# Reading a methionine-centred loop: nanobody substitutions against a DUF4280 protein

What can a nanobody do with a methionine held out on a loop, with valines and prolines all around it? That residue is the most distinctive feature of this site on the target, a bacterial DUF4280 domain-containing protein. The surface is mostly greasy, but its exposed backbone also offers places for hydrogen bonds.

How far can the answers be trusted? The structures are computer models, and every effect on binding described here is a computed estimate, not a laboratory measurement. Whether any of these designs really binds is unknown.

Which chains are involved? Residues are counted straight along each one, so the nanobody numbers do not follow a standard antibody scheme.

Target sequence: MVQLIVHGAKLKCSEGTSPSTLTVVPSVGVGAGEQLLATVMDHQPMVNVAPFGMCRTQANPQVAAATAAAQGVLTPQPCVPVIPAPWSPGTSAVTIQQRNALTANSKCTCAWTGSIEITDAGTEVVVL

Starting nanobody: EVQLVESGGGLVQAGGSLRLSCVASGITVRDNRMAWYRQPPGNERDWVATIWEDITEYADSVKGRFTVSRDNAKNTLYLQMNSLEPEDTATYYCWDNDNLIWGQGTLVTVSS

The predicted pose of the binder on its target:
């Protein structure tokens, strides 16, 4: 059984200083009051995935530059969650417009190698 | 009440340019995560660009050709589209990520 993910789910990044939230963008014409299921394609920066506060990894060029300017003292910089690939894995047991639904086990990786995980699905709904 | 109204779509030949506008009411575009999406005929909506504060991000397919911007005095979001290709044909939508509101869309048709 896998747990489905809805709009408002809580996320964390291994390199971020704070948690963030997942936004599901509804189809044109869908009412805003529905509990919207997330898909593996919901990884667009700042739209689907909110910033994780500050980024702490020197794999991020802004962090590396700020750290070098601070004489090697790690200097975090604002998170911009660029996520080049979809979440993985998804489930084909539930699809939304031919996209696999997001599950509590799904992860994605930001452009600077931060691992992004779901910490609160926002619902108790499970599938086999 | 929040309302987003797009305009500026039309027919253009490949290689041409258009500027789309999204006039907002009930919100301040300066403060919100705003985005452009497009829906090609017979396909799903695709993310195009996001602007939040001074940060912009673009889909790979439009990077270098499209520019998202805003005019805070006019409470208006813009999409400047240059070097248009037939594959850019779509209905373009303005999206307010903080209020979860779509505009009505404006059709862009790029002919060969």
């Amino acid at each position: 059984m896998v747990q489905l993910i809805v709009h408002g789910a809580k996320l964390k990044c291994s390199e971020g200083t704070s948690p963030s939230t997942l936004t599901v963008v509804p189809s044109v014409g869908v009412g805003a009051g529905e509990q919207l299921l997330a898909t593996v394609m919901d990884h667009q920066p700042m739209v689907n995935v909110a910033p994780f506060g500050m980024c702490r990894t020197q794999a991020n060029p802004q962090v590396a530059a700020a750290t070098a300017a601070a004489q090697g003292v790690l200097t975090p910089q604002p998170c911009v969650p660029v996520i080049p690939a979809p979440w993985s894995p998804g489930t084909s047991a539930v699809t939304i417009q031919q996209r696999n639904a997001l599950t509590a086990n799904s992860k994605c990786t930001c452009a600077w190698t931060g691992s992004i995980e779901i910490t609160d699905a926002g619902t108790e709904v499970v599938v086999l | 009440e929040v309302q987003l109204v797009e305009s500026g779509g039309g027919l253009v030949q490949a290689g041409g340019s258009l500027r789309l506008s999204c006039v907002a009411s009930g919100i301040t575009v300066r403060d919100n995560r705003m985005a452009w999406y497009r829906q090609p005929p017979g396909n799903e909506r695709d993310w195009v660009a996001t602007i939040w504060e001074d940060i912009t991000e673009y889909a790979d397919s439009v990077k270098g050709r499209f520019t998202v911007s805003r005019d805070n005095a006019k409470n208006t979001l813009y999409l400047q589209m240059n070097s248009l290709e037939p594959e850019d044909t779509a209905t373009y939508y303005c999206w307010d990520n903080d209020n979860l509101i779509w505009g009505q869309g404006t059709l862009v048709t790029v002919s060969s």

Where does the starting design touch the site? The methionine is the target's M46. The binder's R33, T50, W52, I55 and E57 all pack against it, while N97 and R33 hydrogen-bond to its backbone. To one side, the binder's W95 and W102 cover the target's V25. At the edge, the binder's E44 forms a salt bridge with the target's R99. This design is the first incumbent, and each variant below changes one residue of whichever design is then the incumbent.

## N97G

What happens if N97, in the binder's CDR3, loses its side chain and becomes glycine? Predicted binding is weaker, and the incumbent stays. The asparagine hydrogen-bonds to the backbone of the target's M46 and V47 and also packs on V47. With glycine, the model does not settle on a pose it trusts. The likely reason is simple: glycine has no side chain to make either kind of contact.

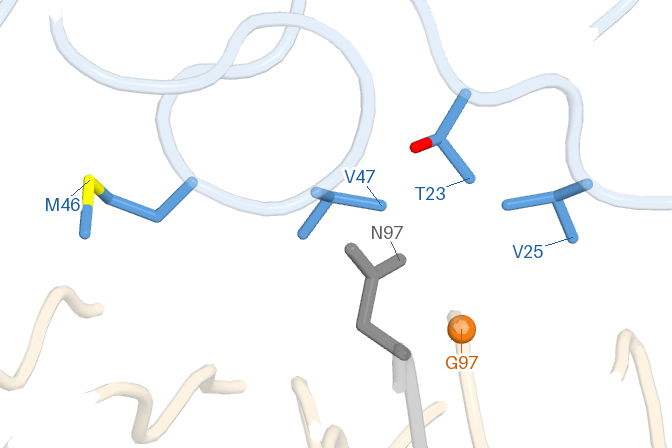
Close-up of N97G, with the old side chain in gray, the new one in orange and the target's T23, V25, M46 and V47 in blue. These views use one predicted model apiece and draw its polar contacts as dashes; the text follows the consensus of the predictions, so the two can differ.

## W95R

Can a charged side chain stand in for W95, also in CDR3? With W95R, predicted binding is weaker, so the tryptophan is kept. In the incumbent it lies against the target's V25 and P26, two nonpolar residues. No dependable pose emerges for the arginine. A positive charge probably suits that greasy patch less well than a broad aromatic ring.

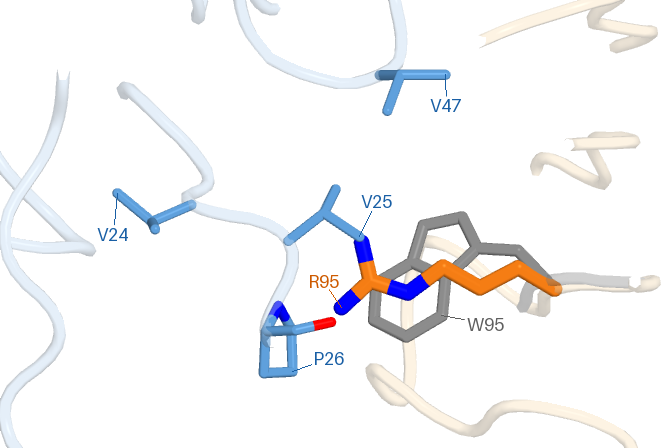
Close-up of W95R, laid onto the earlier design's pose, with the target's V24, V25, P26 and V47.

## A35L

What does extra bulk do at A35, at the end of CDR1? The A35L variant has weaker predicted binding, and the incumbent is unchanged. The alanine makes only slight contact with the target's V47, and the leucine model is too uncertain to show what replaces it. Leucine is nonpolar, as the neighbouring valine is, so size is the likelier problem.

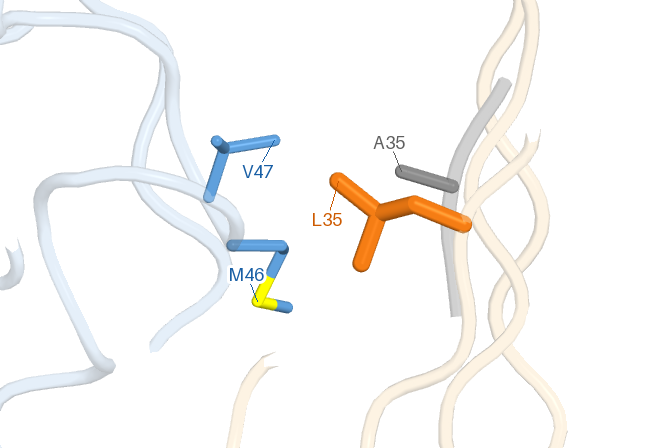
Close-up of A35L, with the target's M46 and V47.

## N97H

Would histidine, a ring that can also hydrogen-bond, serve in place of N97? Predicted binding is weaker for N97H, and asparagine remains. The residue being replaced bonds to the backbone of the target's M46 and V47 and rests on V47. The model offers no reliable placement for histidine. Its ring is larger than asparagine's side chain, which may be enough to upset a close fit.

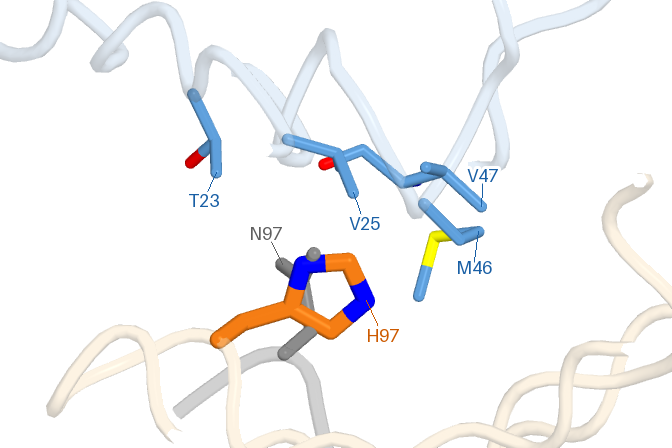
Close-up of N97H, with the target's T23, V25, M46 and V47.

## N97Q

Glutamine carries the same amide group as asparagine on a longer side chain, so how does N97Q compare? Its predicted binding is weaker than the incumbent's, which therefore stands. The shorter amide has its hydrogen bonds to the M46 and V47 backbone and its packing on V47; for the longer one, the predicted pose cannot be relied on. Since the chemical group is the same, the added length is the natural suspect.

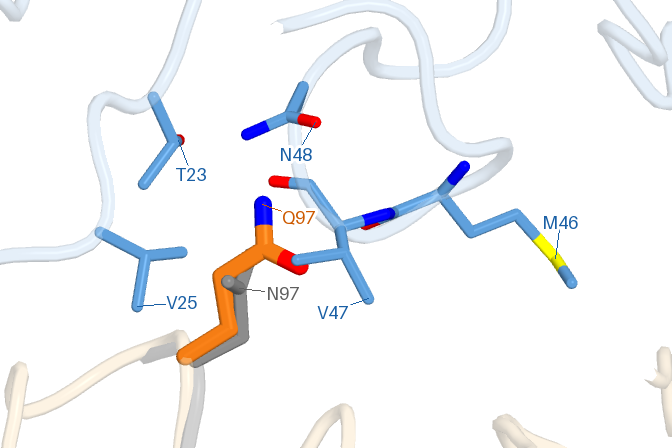
Close-up of N97Q, laid onto the earlier design's pose, with the target's T23, V25, M46, V47 and N48.

## N97Y

Tyrosine is common in antibody binding sites, so what does it do at position 97? Here N97Y gives weaker predicted binding, and the substitution is not carried forward. N97's contacts with the target, two backbone hydrogen bonds and packing on V47, have no trustworthy counterpart in the new model. Tyrosine can hydrogen-bond too, but it is much bulkier, and that bulk may not be accommodated.

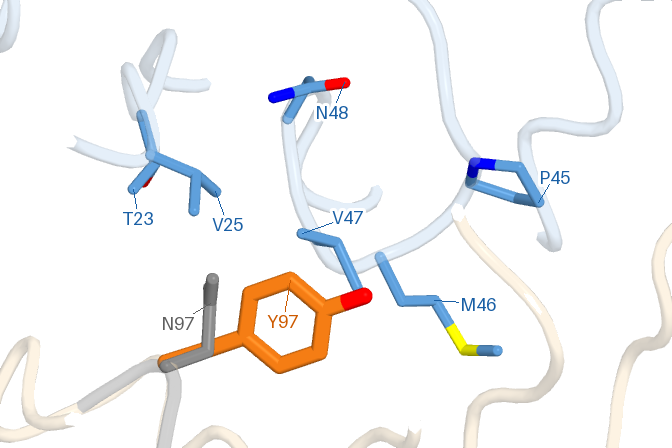
Close-up of N97Y, laid onto the earlier design's pose, with the target's T23, V25, P45, M46, V47 and N48.

## N97R

Could a long, positively charged side chain make more of the same spot? For N97R, predicted binding is weaker, and the incumbent keeps its asparagine. That asparagine sits against the target's V47 while bonding to the backbone there and at M46. The arginine's position is left unresolved by the model. Both its length and its charge are plausible drawbacks beside a valine, and this variant cannot separate them.

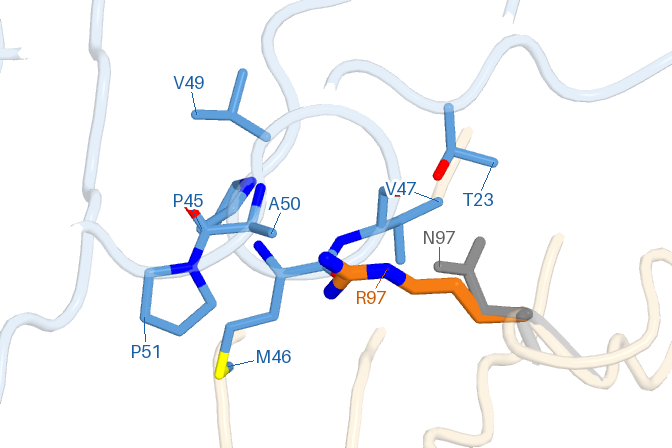
Close-up of N97R, laid onto the earlier design's pose, with the target's T23, P45, M46, V47, V49, A50 and P51.

## N97S

Is a small polar group sufficient at this position? N97S has weaker predicted binding, so nothing changes in the incumbent. Serine can hydrogen-bond, as the original residue does to the target's M46 and V47 backbone, but the model finds no pose that can be read with assurance. Serine is shorter than asparagine and may simply fall short of the same contacts.

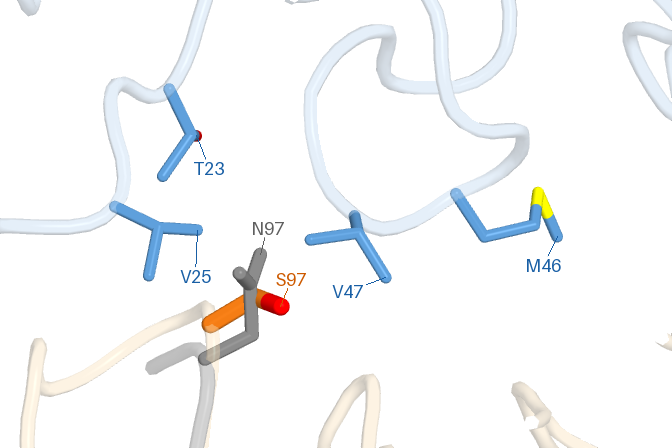
Close-up of N97S, with the target's T23, V25, M46 and V47.

## E57M

E57, in CDR2, is an acid lying against the target's P45, M46 and V80, so what if it becomes a greasy methionine? Predicted binding is weaker with E57M, and the glutamate stays. On polarity alone, methionine looks the better match for those three neighbours. The model gives no clear pose, however, and the known contacts do not explain the result.

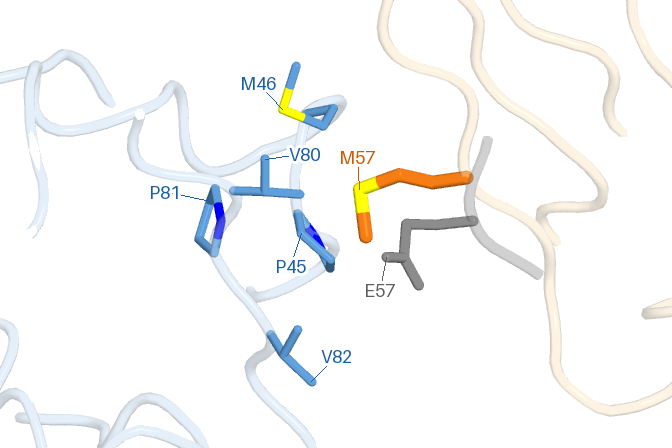
Close-up of E57M, with the target's P45, M46, V80, P81 and V82.

## A35S

How does position 35 take a small polar residue? The answer for A35S is weaker predicted binding, with the incumbent retained. Alanine's contact with the target's V47 is marginal, and serine's cannot be judged from so uncertain a model. Serine is only a little larger than alanine but is polar, which may be unwelcome next to a valine.

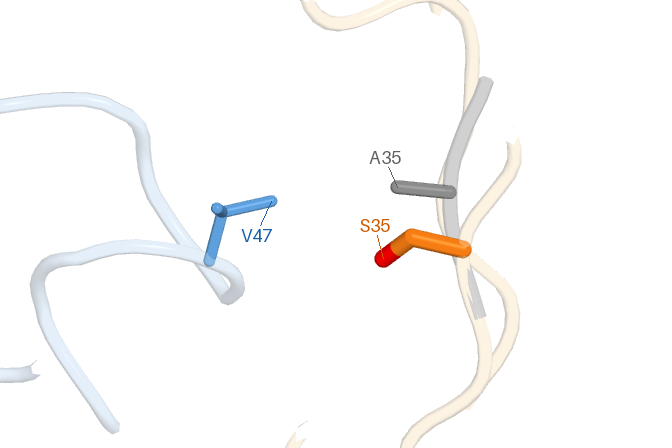
Close-up of A35S, with the target's V47.

## I55P

What if I55, in CDR2, is exchanged for proline, another nonpolar residue? I55P leaves predicted binding weaker, and isoleucine holds its place. It packs on the target's M46 and V80, whereas the proline variant yields no pose worth interpreting. Proline is smaller and stiffens the backbone, so it may fill the space less well or disturb the loop.

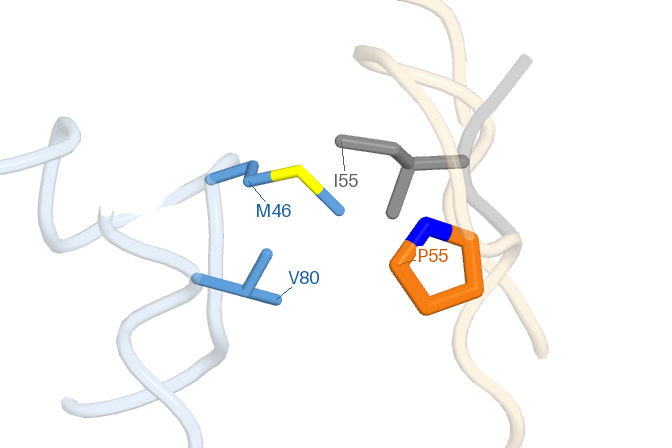
Close-up of I55P, laid onto the earlier design's pose, with the target's M46 and V80.

## I55R

And if the same I55 becomes arginine, long and positively charged? Predicted binding is stronger, and I55R becomes the new incumbent. The arginine still packs on the target's M46 and V80, as isoleucine did, and adds a hydrogen bond to the backbone of C79. A plausible reading is that the long side chain covers the greasy residues while its charged end finds a polar partner.

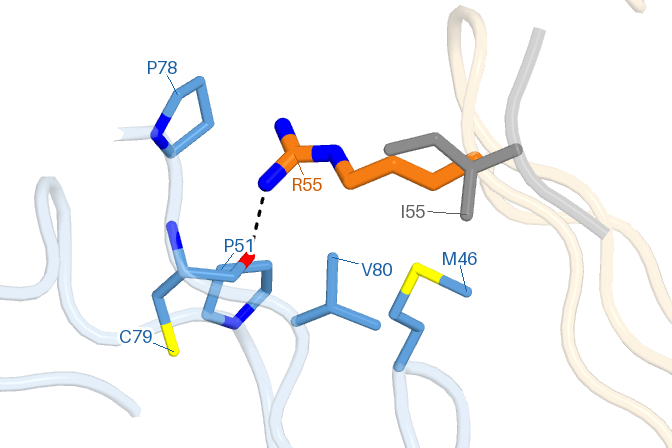
Close-up of I55R, with the target's M46, P51, P78, C79 and V80.

## W52F

With R55 in place, what does a smaller aromatic ring do at W52, in CDR2? Predicted binding is far stronger for W52F, which is the incumbent from here on. Phenylalanine packs on the target's M46 and P51, just as tryptophan did. Elsewhere, the binder's R55 now also packs on P78, while Y37 no longer packs on V47. Phenylalanine's smaller size may ease the fit, but such modest changes in contact do not account for so large a gain.

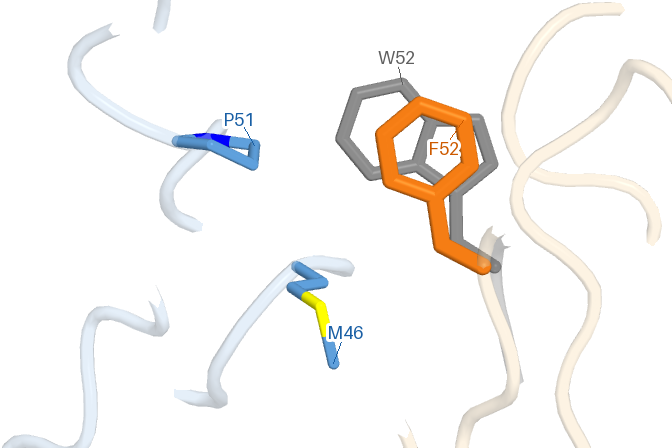
Close-up of W52F, with the target's M46 and P51.

## N97L

In this new setting, can N97 be replaced by leucine, nonpolar and similar in size? N97L makes predicted binding weaker, so the incumbent stands. Leucine still packs on the target's V47, but asparagine's hydrogen bond to the V47 backbone is gone. Around it, the binder's R33 stops packing on M46 and bonds to T23 and the V47 backbone instead. W47 trades P45 for V47, and E44 loses its salt bridge with R99. Leucine's inability to hydrogen-bond probably matters, though the wider rearrangement may contribute as well.

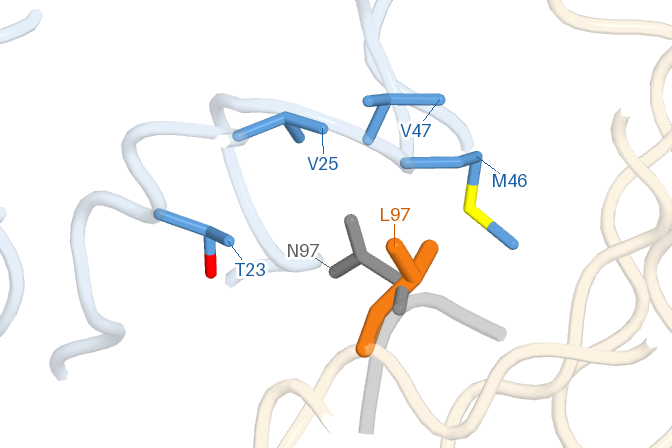
Close-up of N97L, with the target's T23, V25, M46 and V47.

## E57A

What remains if the acid at position 57 is cut back to alanine? Predicted binding is stronger, and E57A joins R55 and F52 in the incumbent. The glutamate had been packing on the target's P45, M46, V80 and V82; alanine keeps only P45. In exchange, the binder's Y37 packs on V47 and T50 hydrogen-bonds to the backbone of P45. Removing a negative charge from nonpolar surroundings, without adding bulk, probably helps.

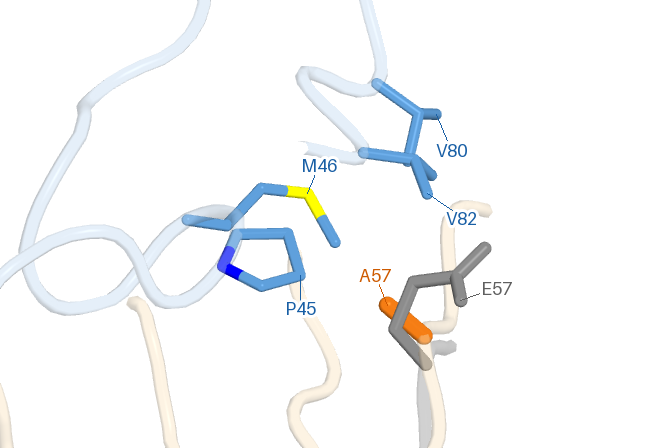
Close-up of E57A, with the target's P45, M46, V80 and V82.

## R33N

R33, in CDR1, both hydrogen-bonds to the M46 backbone and packs on the target's M46 and A50, so can a shorter polar residue do its work? R33N has far weaker predicted binding, and arginine is retained. Asparagine keeps the hydrogen bond but loses the packing, and the binder's T50 also loses its bond to the P45 backbone. The shorter side chain probably cannot cover as much of the surface.

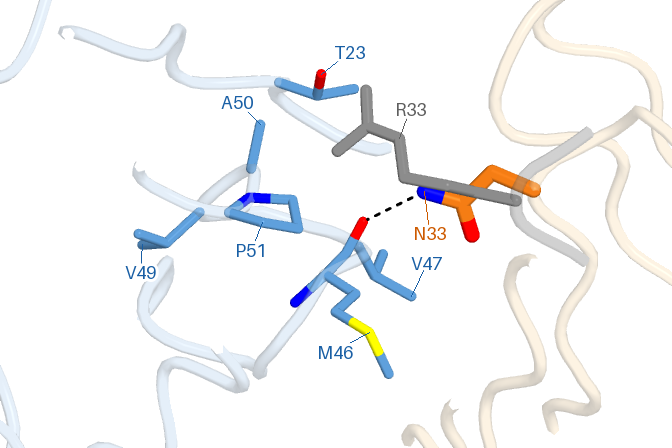
Close-up of R33N, with the target's T23, M46, V47, V49, A50 and P51.

## A57F

Now that position 57 holds alanine, what does a large aromatic ring do there? Predicted binding is far weaker with A57F, and the alanine remains. Its one contact is with the target's P45; where the phenylalanine would go, the model cannot say firmly. Phenylalanine suits a nonpolar surface in principle, so its bulk is the more likely fault.

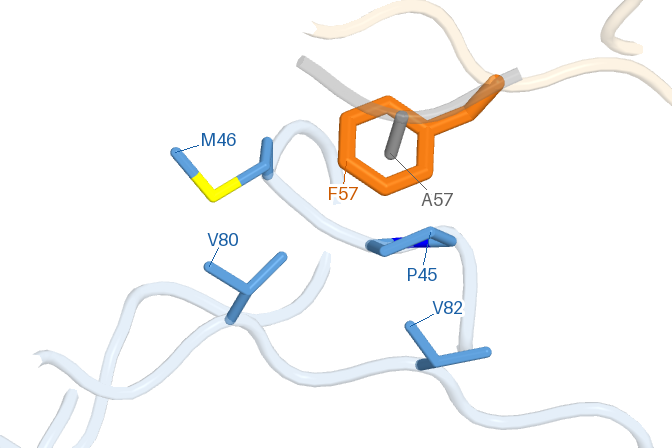
Close-up of A57F, with the target's P45, M46, V80 and V82.

## R33L

Could R33 give up its charge and become leucine? The R33L variant shows far weaker predicted binding, leaving the incumbent as it was. Arginine's packing on the target's M46 and A50 comes with a hydrogen bond to the M46 backbone. Leucine's side chain cannot make that bond, which is a likely part of the loss, although its own pose is too doubtful to examine.

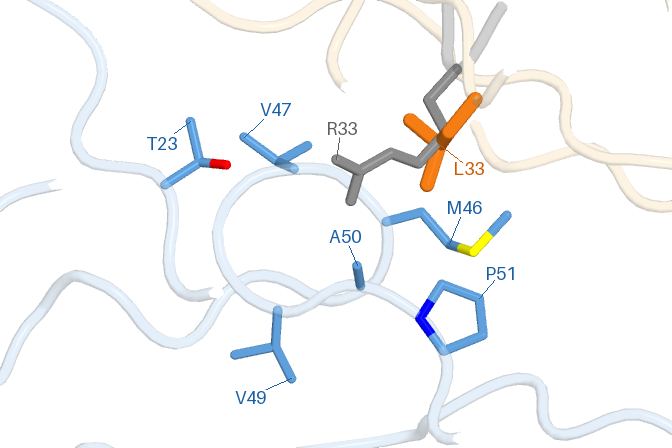
Close-up of R33L, with the target's T23, M46, V47, V49, A50 and P51.

## T50D

Finally, what if T50, in CDR2, becomes aspartate, similar in size but negatively charged? Predicted binding is far weaker for T50D, and the incumbent survives. Threonine hydrogen-bonds to the backbone of the target's P45 and packs on M46 and V47. No credible pose is found for aspartate. A negative charge beside those two nonpolar side chains is probably costly.

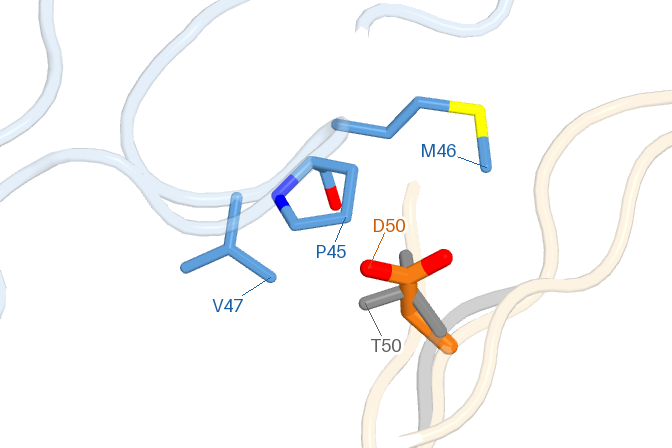
Close-up of T50D, laid onto the earlier design's pose, with the target's P45, M46 and V47.

## The design that remains

Which design leads at the end? It is the starting nanobody with I55R, W52F and E57A, and its predicted binding is far stronger than the starting design's.

Final nanobody: EVQLVESGGGLVQAGGSLRLSCVASGITVRDNRMAWYRQPPGNERDWVATIFEDRTAYADSVKGRFTVSRDNAKNTLYLQMNSLEPEDTATYYCWDNDNLIWGQGTLVTVSS

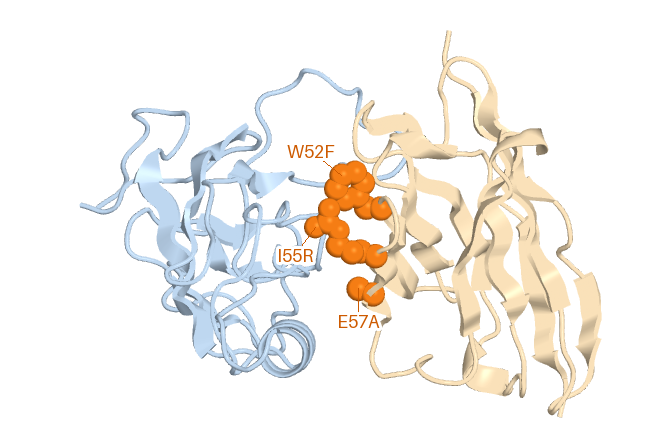
The whole final complex, with the target in pale blue, the binder in pale orange and the side chains that differ from the start as orange spheres.

## What this target wants from a binder

Which positions carry the modelled interface? Around the target's M46, the predictions favor arginine at 33, threonine at 50, phenylalanine at 52 and arginine at 55. R33 and R55 each combine packing on greasy residues with a hydrogen bond to the target's backbone. Neither asparagine nor leucine replaces R33 without a large predicted loss, and at 55 arginine outranks isoleucine, which itself outranks proline.

What belongs at 97? Asparagine is favored over every alternative tried: glycine, serine, glutamine, histidine, tyrosine, arginine and leucine. Polarity alone is not enough, nor is packing on V47, so size and hydrogen bonding seem to matter together.

Where should a side chain stay small? Alanine is favored at 35 over leucine and serine. It is also favored at 57, where it outranks glutamate and phenylalanine; methionine there was tried only in the starting design, where it fell behind glutamate.

What should be avoided? The predictions speak against arginine in place of W95, which faces the target's V25 and P26, and against a negative charge at 50. Each rests on a single variant. The gain from phenylalanine at 52 is large but poorly explained, so it is a weaker guide to other designs. The salt bridge between the binder's E44 and the target's R99 was never tested directly, though keeping it looks sensible.